The target is a GIY-YIG domain-containing protein from an Omnitrophica bacterium, or possibly one domain of it: MASLNMQGPYVLVPDKIDEVVPAKTPGNYAIGYVADSDFIVRYVGRASTDLNRELKGMVYRLSDCLFFKFSMAKSSKEAFKKECINYHDFGGNTQLKNTGHPVRRNGEEDWKCPCCDV

The starting binder is a nanobody: QVQLQESGGGLVQPGGSLRLSCAASGSISNIVFMGWYRQDPGKGRELVALINRAGVKYYAGSVKGRFTISRDNAKNTVYLEMSSLKPEDTAVYYCNAEVRKSRYRFEEFWGQGTQVTVSS

Modelled complex:
């Protein structure tokens, strides 16, 4: 059973992001569209340090997707784990616009996906 | 720099219709959204509708099904067709354009506003 456990959906514009998304906090997001009152997930991601800033970077990146959901994370490691869970739960790169599995960044080389061996 | 010129506001009875227009000029190549906000006296501006460069549209719940946004790319003009107007739609309507300045930064441009009044 797939669930994001996120706030939203909200329209993906800078003014709304500033209104609802805290700056300087790690967190998770999903980008998508609304069809028949359902939020259809097209892309999942995380912010290691600033969720507000990362969401602004997603504005108009997927031209057919005007909505986002988000959640705050306790740490960047927890955001990585949740991104992995969301990626797998919503079909990975066969169903999502994500081109691959969530990546590890500087200092994160030993973080493990809870869902697979990547 | 972007300049926005609105037109089409006015006085209308409940149930009536109006069409707002907003023509954009200047440095328009980096506009990623255009849209309409409205403002009651003493309150902040409320997003009513927007359209992105790809033609994808958003409507606030209070106007969904009654308002239609569209764009004429040749004229760089955005329209708001308002129907089934209600007294609560009375507001100053502002055209807005969002311009991407860098990966994470945007600049907003606003028209002068046009009054829409719905009353018997």

The site on the target comprises V11 to D15, a helical stretch including R53, K56, G57, V59, Y60 and R61, and the loop and strand from L62 to F67. All structures and outcomes here are model predictions, and experiments might disagree.

Numbering is sequential along each chain, without antibody conventions. Mutated positions always belong to the binder, and the residues they contact belong to the target. Each round mutates the best design so far, called the incumbent, and is compared with it.

Q: In CDR2, V56 rests on target L66 and K57 grazes it. In CDR3, F106 lies against target P14, K56 and V59. True or false: V to A at position 56, K to T at 57 and F to Y at 106 together weaken predicted binding.

A: True, and the starting design remains the incumbent. A56 still meets L66, while Y106 keeps the old ring's partners and adds a hydrogen bond to the target K56 backbone. These contacts do not explain the loss.

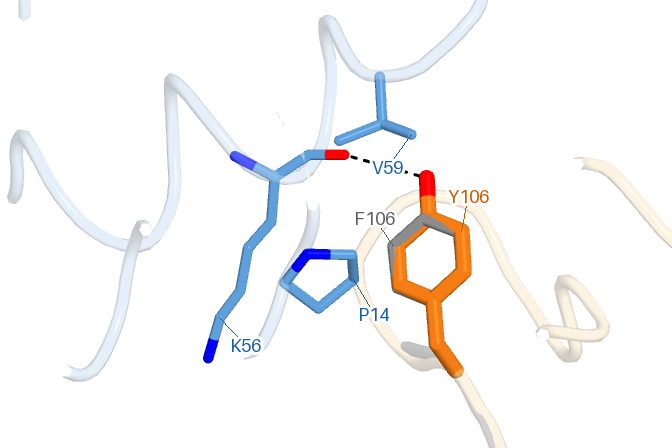
F to Y at position 106 beside target P14, K56 and V59, with the old side chain gray, the new one orange and target residues blue. Only one of the repeated predictions is pictured each time, with dashes for its possible hydrogen bonds; a bond that most other predictions lack is treated as absent in the text.

Q: E98 in CDR3 sits near the like charge of target D15. Classify E to L at position 98, with F to Y at 106, as affinity-enhancing, affinity-reducing or neutral.

A: Affinity-enhancing, by prediction, and both mutations carry forward. L98 settles against target P14, and Y106 again bonds to the K56 backbone. Trading charge repulsion for a nonpolar contact probably helps, though the tyrosine may share the credit.

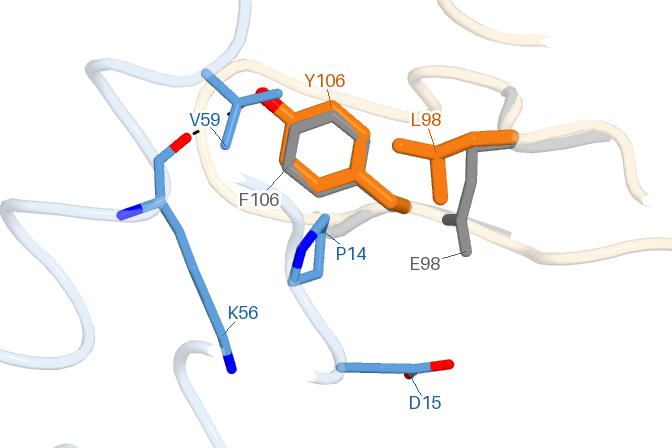
E to L at position 98 and F to Y at 106, with target P14, D15, K56 and V59.

Q: F33 in CDR1 touches target V13 and L66. N52 in CDR2 lies against target Y60 and hydrogen-bonds to the S63 backbone. Which way does affinity move with F to I at position 33, N to L at 52 and K to Y at 57?

A: Sharply downward in the model, which finds no reliable pose. Leucine cannot make asparagine's side-chain hydrogen bond, one possible cause among the three mutations.

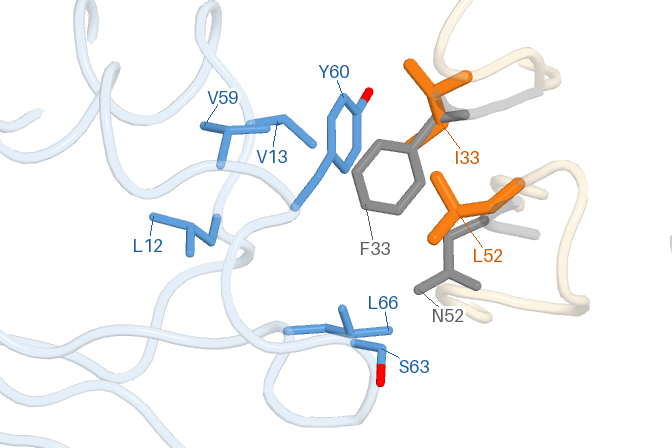
F to I at position 33 and N to L at 52, with target V13, Y60, S63 and L66.

Q: L98 touches target P14, and K57 brushes L66. Could you check whether K to T at position 57 with L to F at 98 gives the target a stronger partner?

A: Yes, a stronger one is predicted, and it becomes the incumbent. F98 reaches target V59 as well as P14, and binder framework residues Y37 and L47 gain contact with D15 and V13. The larger ring may fill space better, but the effect of T57 is not isolated.

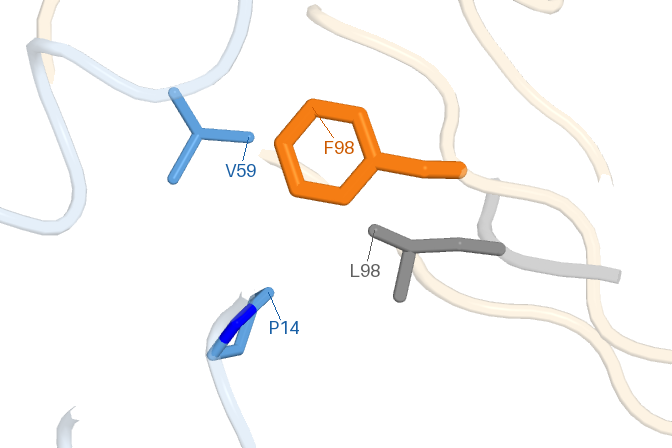
L to F at position 98, with target P14 and V59.

Q: I28 in CDR1 has no lasting target contact, while F98 spans target P14 and V59. What would you anticipate from I to T at position 28 with F to L at 98?

A: A predicted decline, so the incumbent stays. L98 touches only P14, and those framework contacts disappear. Reduced packing may contribute here, as might an indirect effect of T28 on its loop.

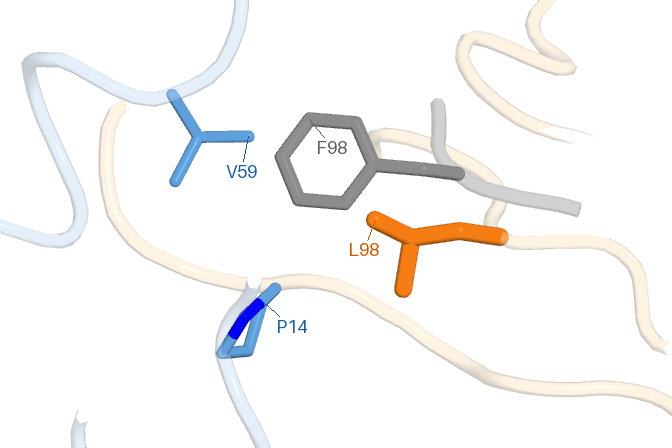
F to L at position 98, with target P14 and V59.

Q: F98 still spans target P14 and V59, E108 touches P14, and R105 makes no steady contact. True or false: F to L at position 98, R to D at 105 and E to N at 108 weaken predicted binding.

A: False, it strengthens, and all three carry forward. L98 again gives up V59, D105 stays clear of the target, and N108 skims D15. Removing an acid near target D15 plausibly helps. The ring at 98 is evidently dispensable in this combination.

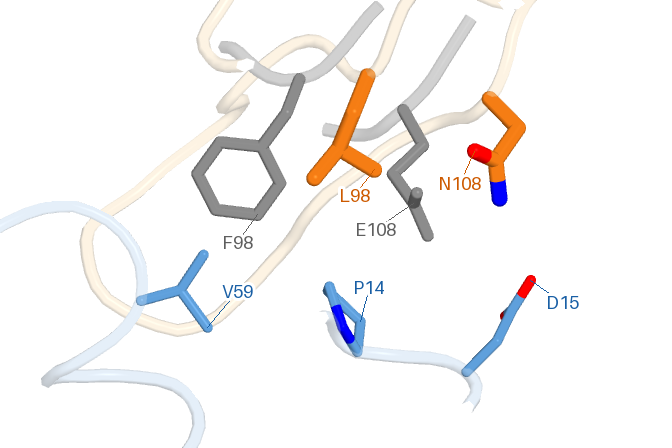
F to L at position 98 and E to N at 108, with target P14, D15 and V59.

Q: F33 touches target V13 and L66, while Y106 covers P14, K56 and V59. How would you classify the effect on affinity of F to L at position 33 with Y to A at 106?

A: Strongly affinity-reducing, by prediction. L33 makes only glancing contacts, and A106 holds nothing steadily. Alanine probably leaves the tyrosine's nonpolar patch uncovered, though both mutations remove a ring.

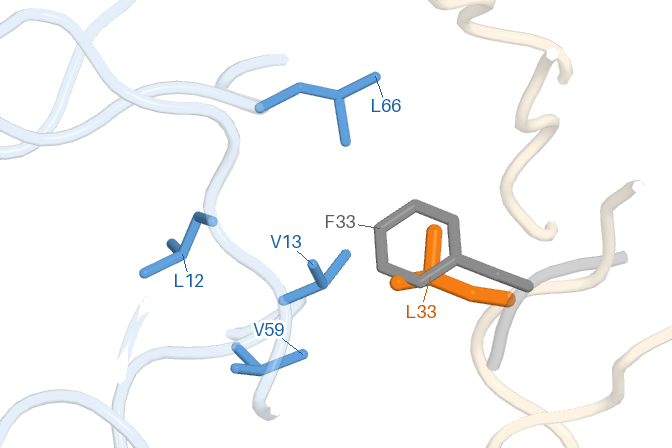
F to L at position 33, with target L12, V13, V59 and L66.

Q: R100 leans on target Y60, Y104 lies over target R53 and G57, and N108 skims D15. Where does affinity go with R to Y at position 100, Y to E at 104 and N to H at 108?

A: Downward, the model says. Y100 spreads over target P14, K56, V59 and Y60, and E104 forms a salt bridge with target R53. However, Y100 takes over the K56 backbone bond from Y106, which also loses V59. The two tyrosines may be competing for one patch.

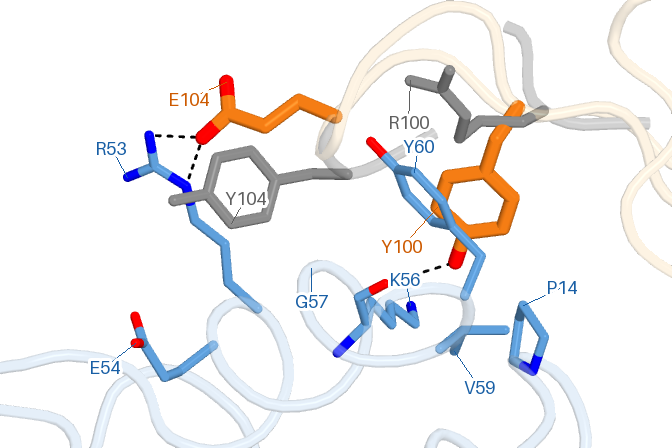
R to Y at position 100 and Y to E at 104, with target P14, R53, K56, G57, V59 and Y60.

Q: V56 rests on target L66, T57 grazes it, and Y58 lies against V11 and F67. Do V to L at position 56, T to M at 57 and Y to R at 58 make a stronger partner?

A: No, a much weaker one is predicted. L56 adds target D64, M57 has no stable contact, and R58 swaps V11 for L66 while keeping F67. A flexible, charged chain likely suits this hydrophobic surface less than a ring does.

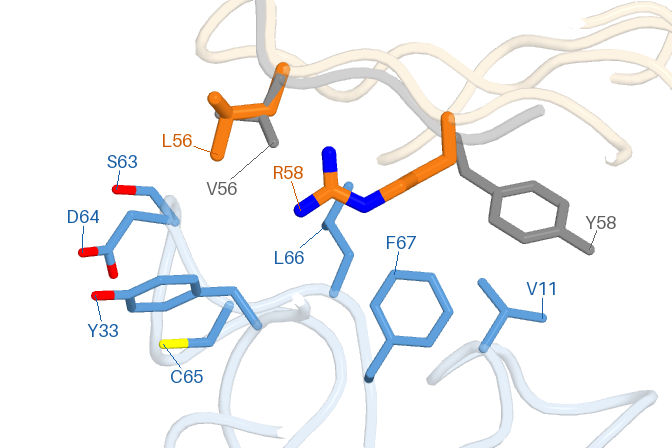
V to L at position 56 and Y to R at 58, with target V11, D64, L66 and F67.

Q: Y106 covers target P14, K56 and V59, and N108 just reaches D15. If you tried Y to G at position 106 with N to V at 108, what would you expect?

A: A steep decline in modelled binding. G106 makes a backbone hydrogen bond to target Y60, and V108 has no lasting contact. That bond apparently cannot replace a ring's packing, and glycine may also loosen the loop.

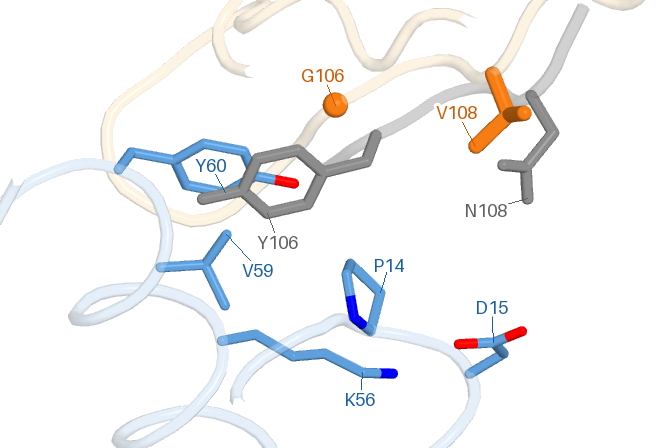
Y to G at position 106 and N to V at 108, with target P14, D15, K56, V59 and Y60.

Q: N52 bonds to the target S63 backbone, L98 touches P14, and Y104 covers target R53 and G57. True or false: N to R at position 52, L to K at 98 and Y to M at 104 weaken predicted binding.

A: True, by a wide margin. R52 bonds to the backbone of target V59 and L62, and K98 forms a salt bridge with D15, but the P14 contact at 98 and the G57 contact at 104 are lost. The new polar pairings may not repay the cost of pulling charges out of water.

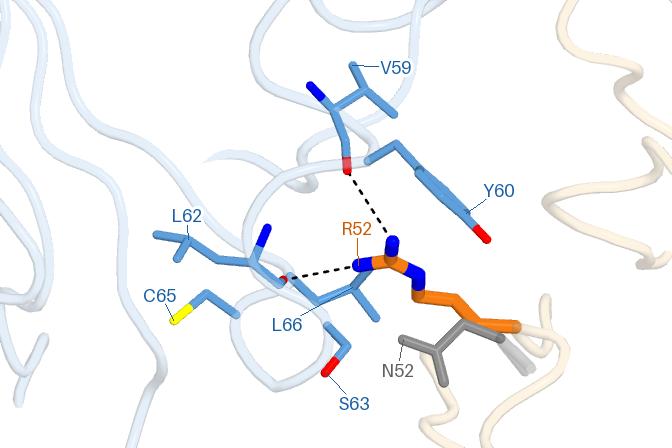
N to R at position 52, with target V59, L62, S63 and L66.

Q: F33 touches target V13 and L66, A54 brushes S63, and V56 rests on L66. Are F to I at position 33, A to G at 54 and V to A at 56 together enhancing, reducing or neutral for affinity?

A: Enhancing, by prediction, and this becomes the incumbent. I33 keeps L66, A56 moves onto target D64 and C65, and binder N52 gains a hydrogen bond to the C65 backbone. Smaller residues may let CDR2 seat more snugly. Both I33 and A56 appeared in losing rounds, so their context seems to matter.

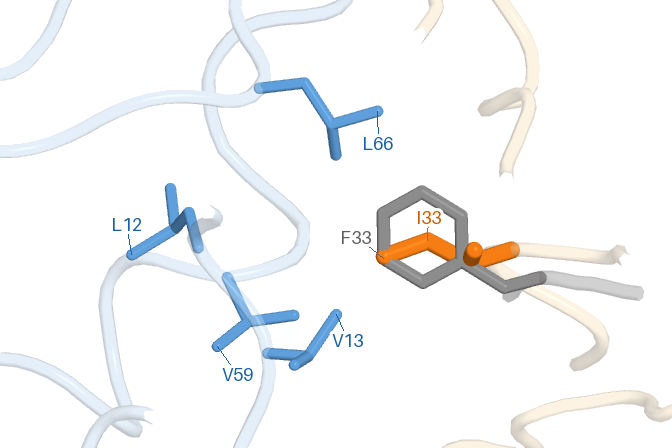
F to I at position 33, with target L12, V13, V59 and L66.

Q: T57 grazes target L66 and F67, L98 touches P14, and Y104 covers target R53 and G57. Which way does affinity move with T to I at position 57, L to K at 98 and Y to L at 104?

A: Far downward in the prediction. K98 again pairs with target D15 and leaves P14, L104 misses G57, and binder N52 loses its C65 bond. Once more, a salt bridge appears not to make up for lost packing.

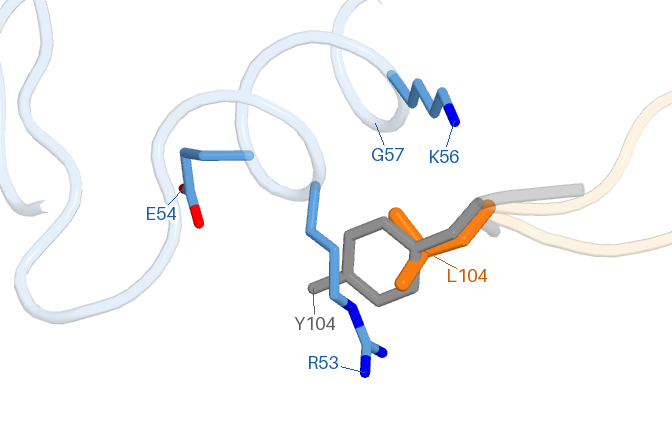
Y to L at position 104, with target R53, E54, K56 and G57.

Q: Y106 covers target P14, K56 and V59 and bonds to the K56 backbone, while N108 skims D15. Would Y to E at position 106 with N to T at 108 give a stronger partner?

A: No, the model predicts a far weaker one and cannot place it confidently. Glutamate would bring a charge to a largely nonpolar patch, a likely cause despite the nearby target lysine.

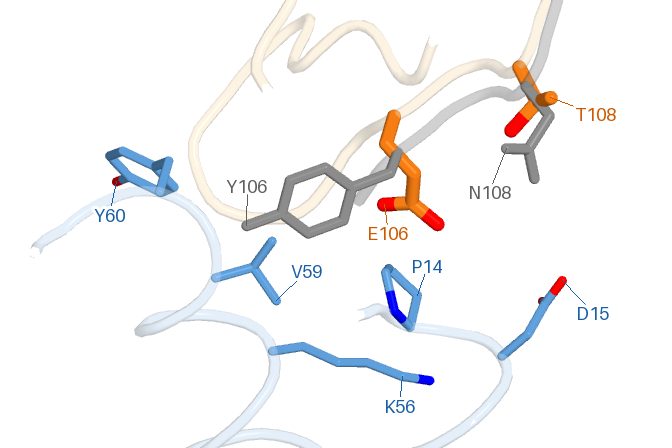
Y to E at position 106 and N to T at 108, laid onto the incumbent's pose, with target P14, D15, K56 and V59.

Q: Y58 lies against target V11 and F67, and Y106 against P14, K56 and V59. What would you anticipate from Y to R at position 58 with Y to E at 106?

A: A large predicted decline, with no dependable pose. Each mutation replaces a well-packed ring with a charge, so either or both could be responsible.

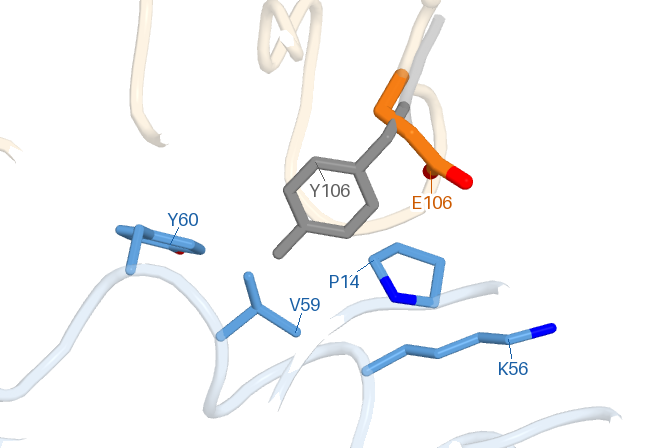
Y to E at position 106, laid onto the incumbent's pose, with target P14, K56, V59 and Y60.

Q: G54 and G55 in CDR2 both brush target S63. True or false: G to A at position 54 with G to D at 55 weakens predicted binding.

A: True. A54 presses on S63 and D55 makes no steady contact, while binder N52 and A56 lose target C65 and I33 loses L66. The glycines may permit a turn that seats this loop well.

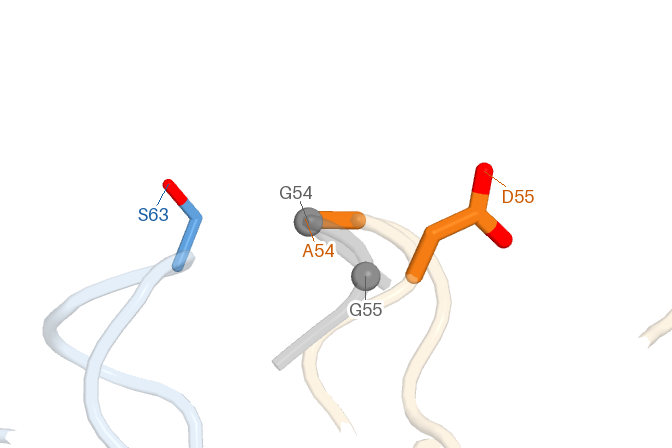
G to A at position 54 and G to D at 55, with target S63.

Q: G55 brushes target S63, Y104 covers target R53 and G57, and Y106 covers P14, K56 and V59. How would you classify the effect on affinity of G to N at position 55, Y to L at 104 and Y to D at 106?

A: Heavily affinity-reducing in the model, with no trustworthy pose. Losing both CDR3 tyrosines probably removes much of the binder's grip on the helix, though N55 may contribute.

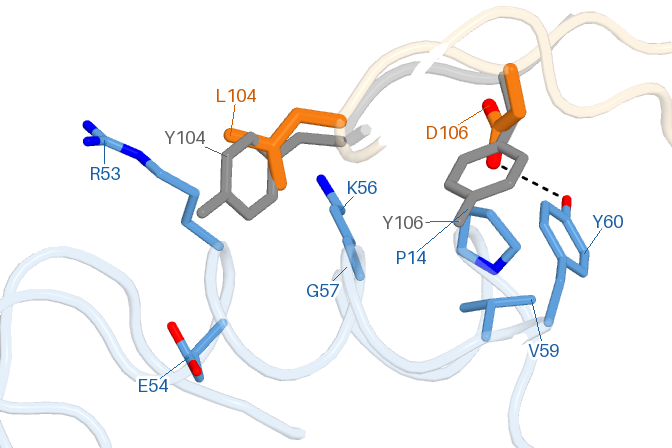
Y to L at position 104 and Y to D at 106, laid out with target P14, R53, K56, G57 and V59.

The best design overall comes from round 12 and carries I33, G54, A56, T57, L98, D105, Y106 and N108. It is predicted to bind far better than the start, with a confidently modelled interface: QVQLQESGGGLVQPGGSLRLSCAASGSISNIVIMGWYRQDPGKGRELVALINRGGATYYAGSVKGRFTISRDNAKNTVYLEMSSLKPEDTAVYYCNALVRKSRYDYENFWGQGTQVTVSS

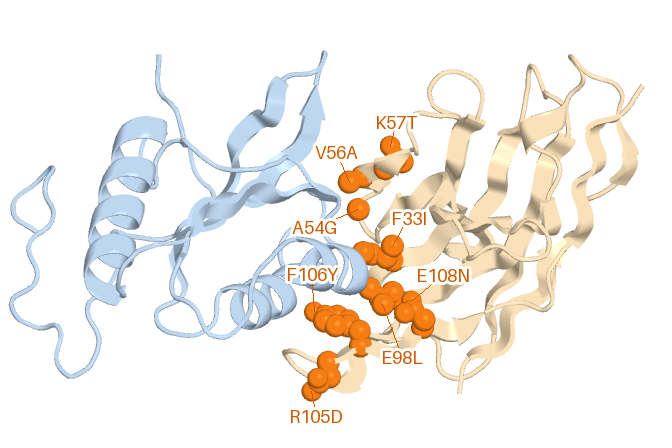
The final complex, with the target pale blue, the binder pale orange and side chains that differ from the start as orange spheres.

No mutation was tested alone, so the lessons rest on recurring patterns. The predictions favor aromatic rings at three binder positions: 106 over target P14, K56 and V59, 104 over target R53 and G57, and 58 against target V11 and F67. Every variant that removes one of these rings fares worse.

They also favor leucine or phenylalanine at 98 against target P14, and a neutral residue at 108, near D15. CDR2 does best compact, with G54, G55 and A56 accompanying an N52 hydrogen bond to the target backbone. Binder I33 covers target L66, while V32 and R100 hold target Y60.

What the predictions discourage is a tiny or acidic residue at 106, arginine at 58, replacing N52, or trading nonpolar packing at 98 or 104 for a salt bridge.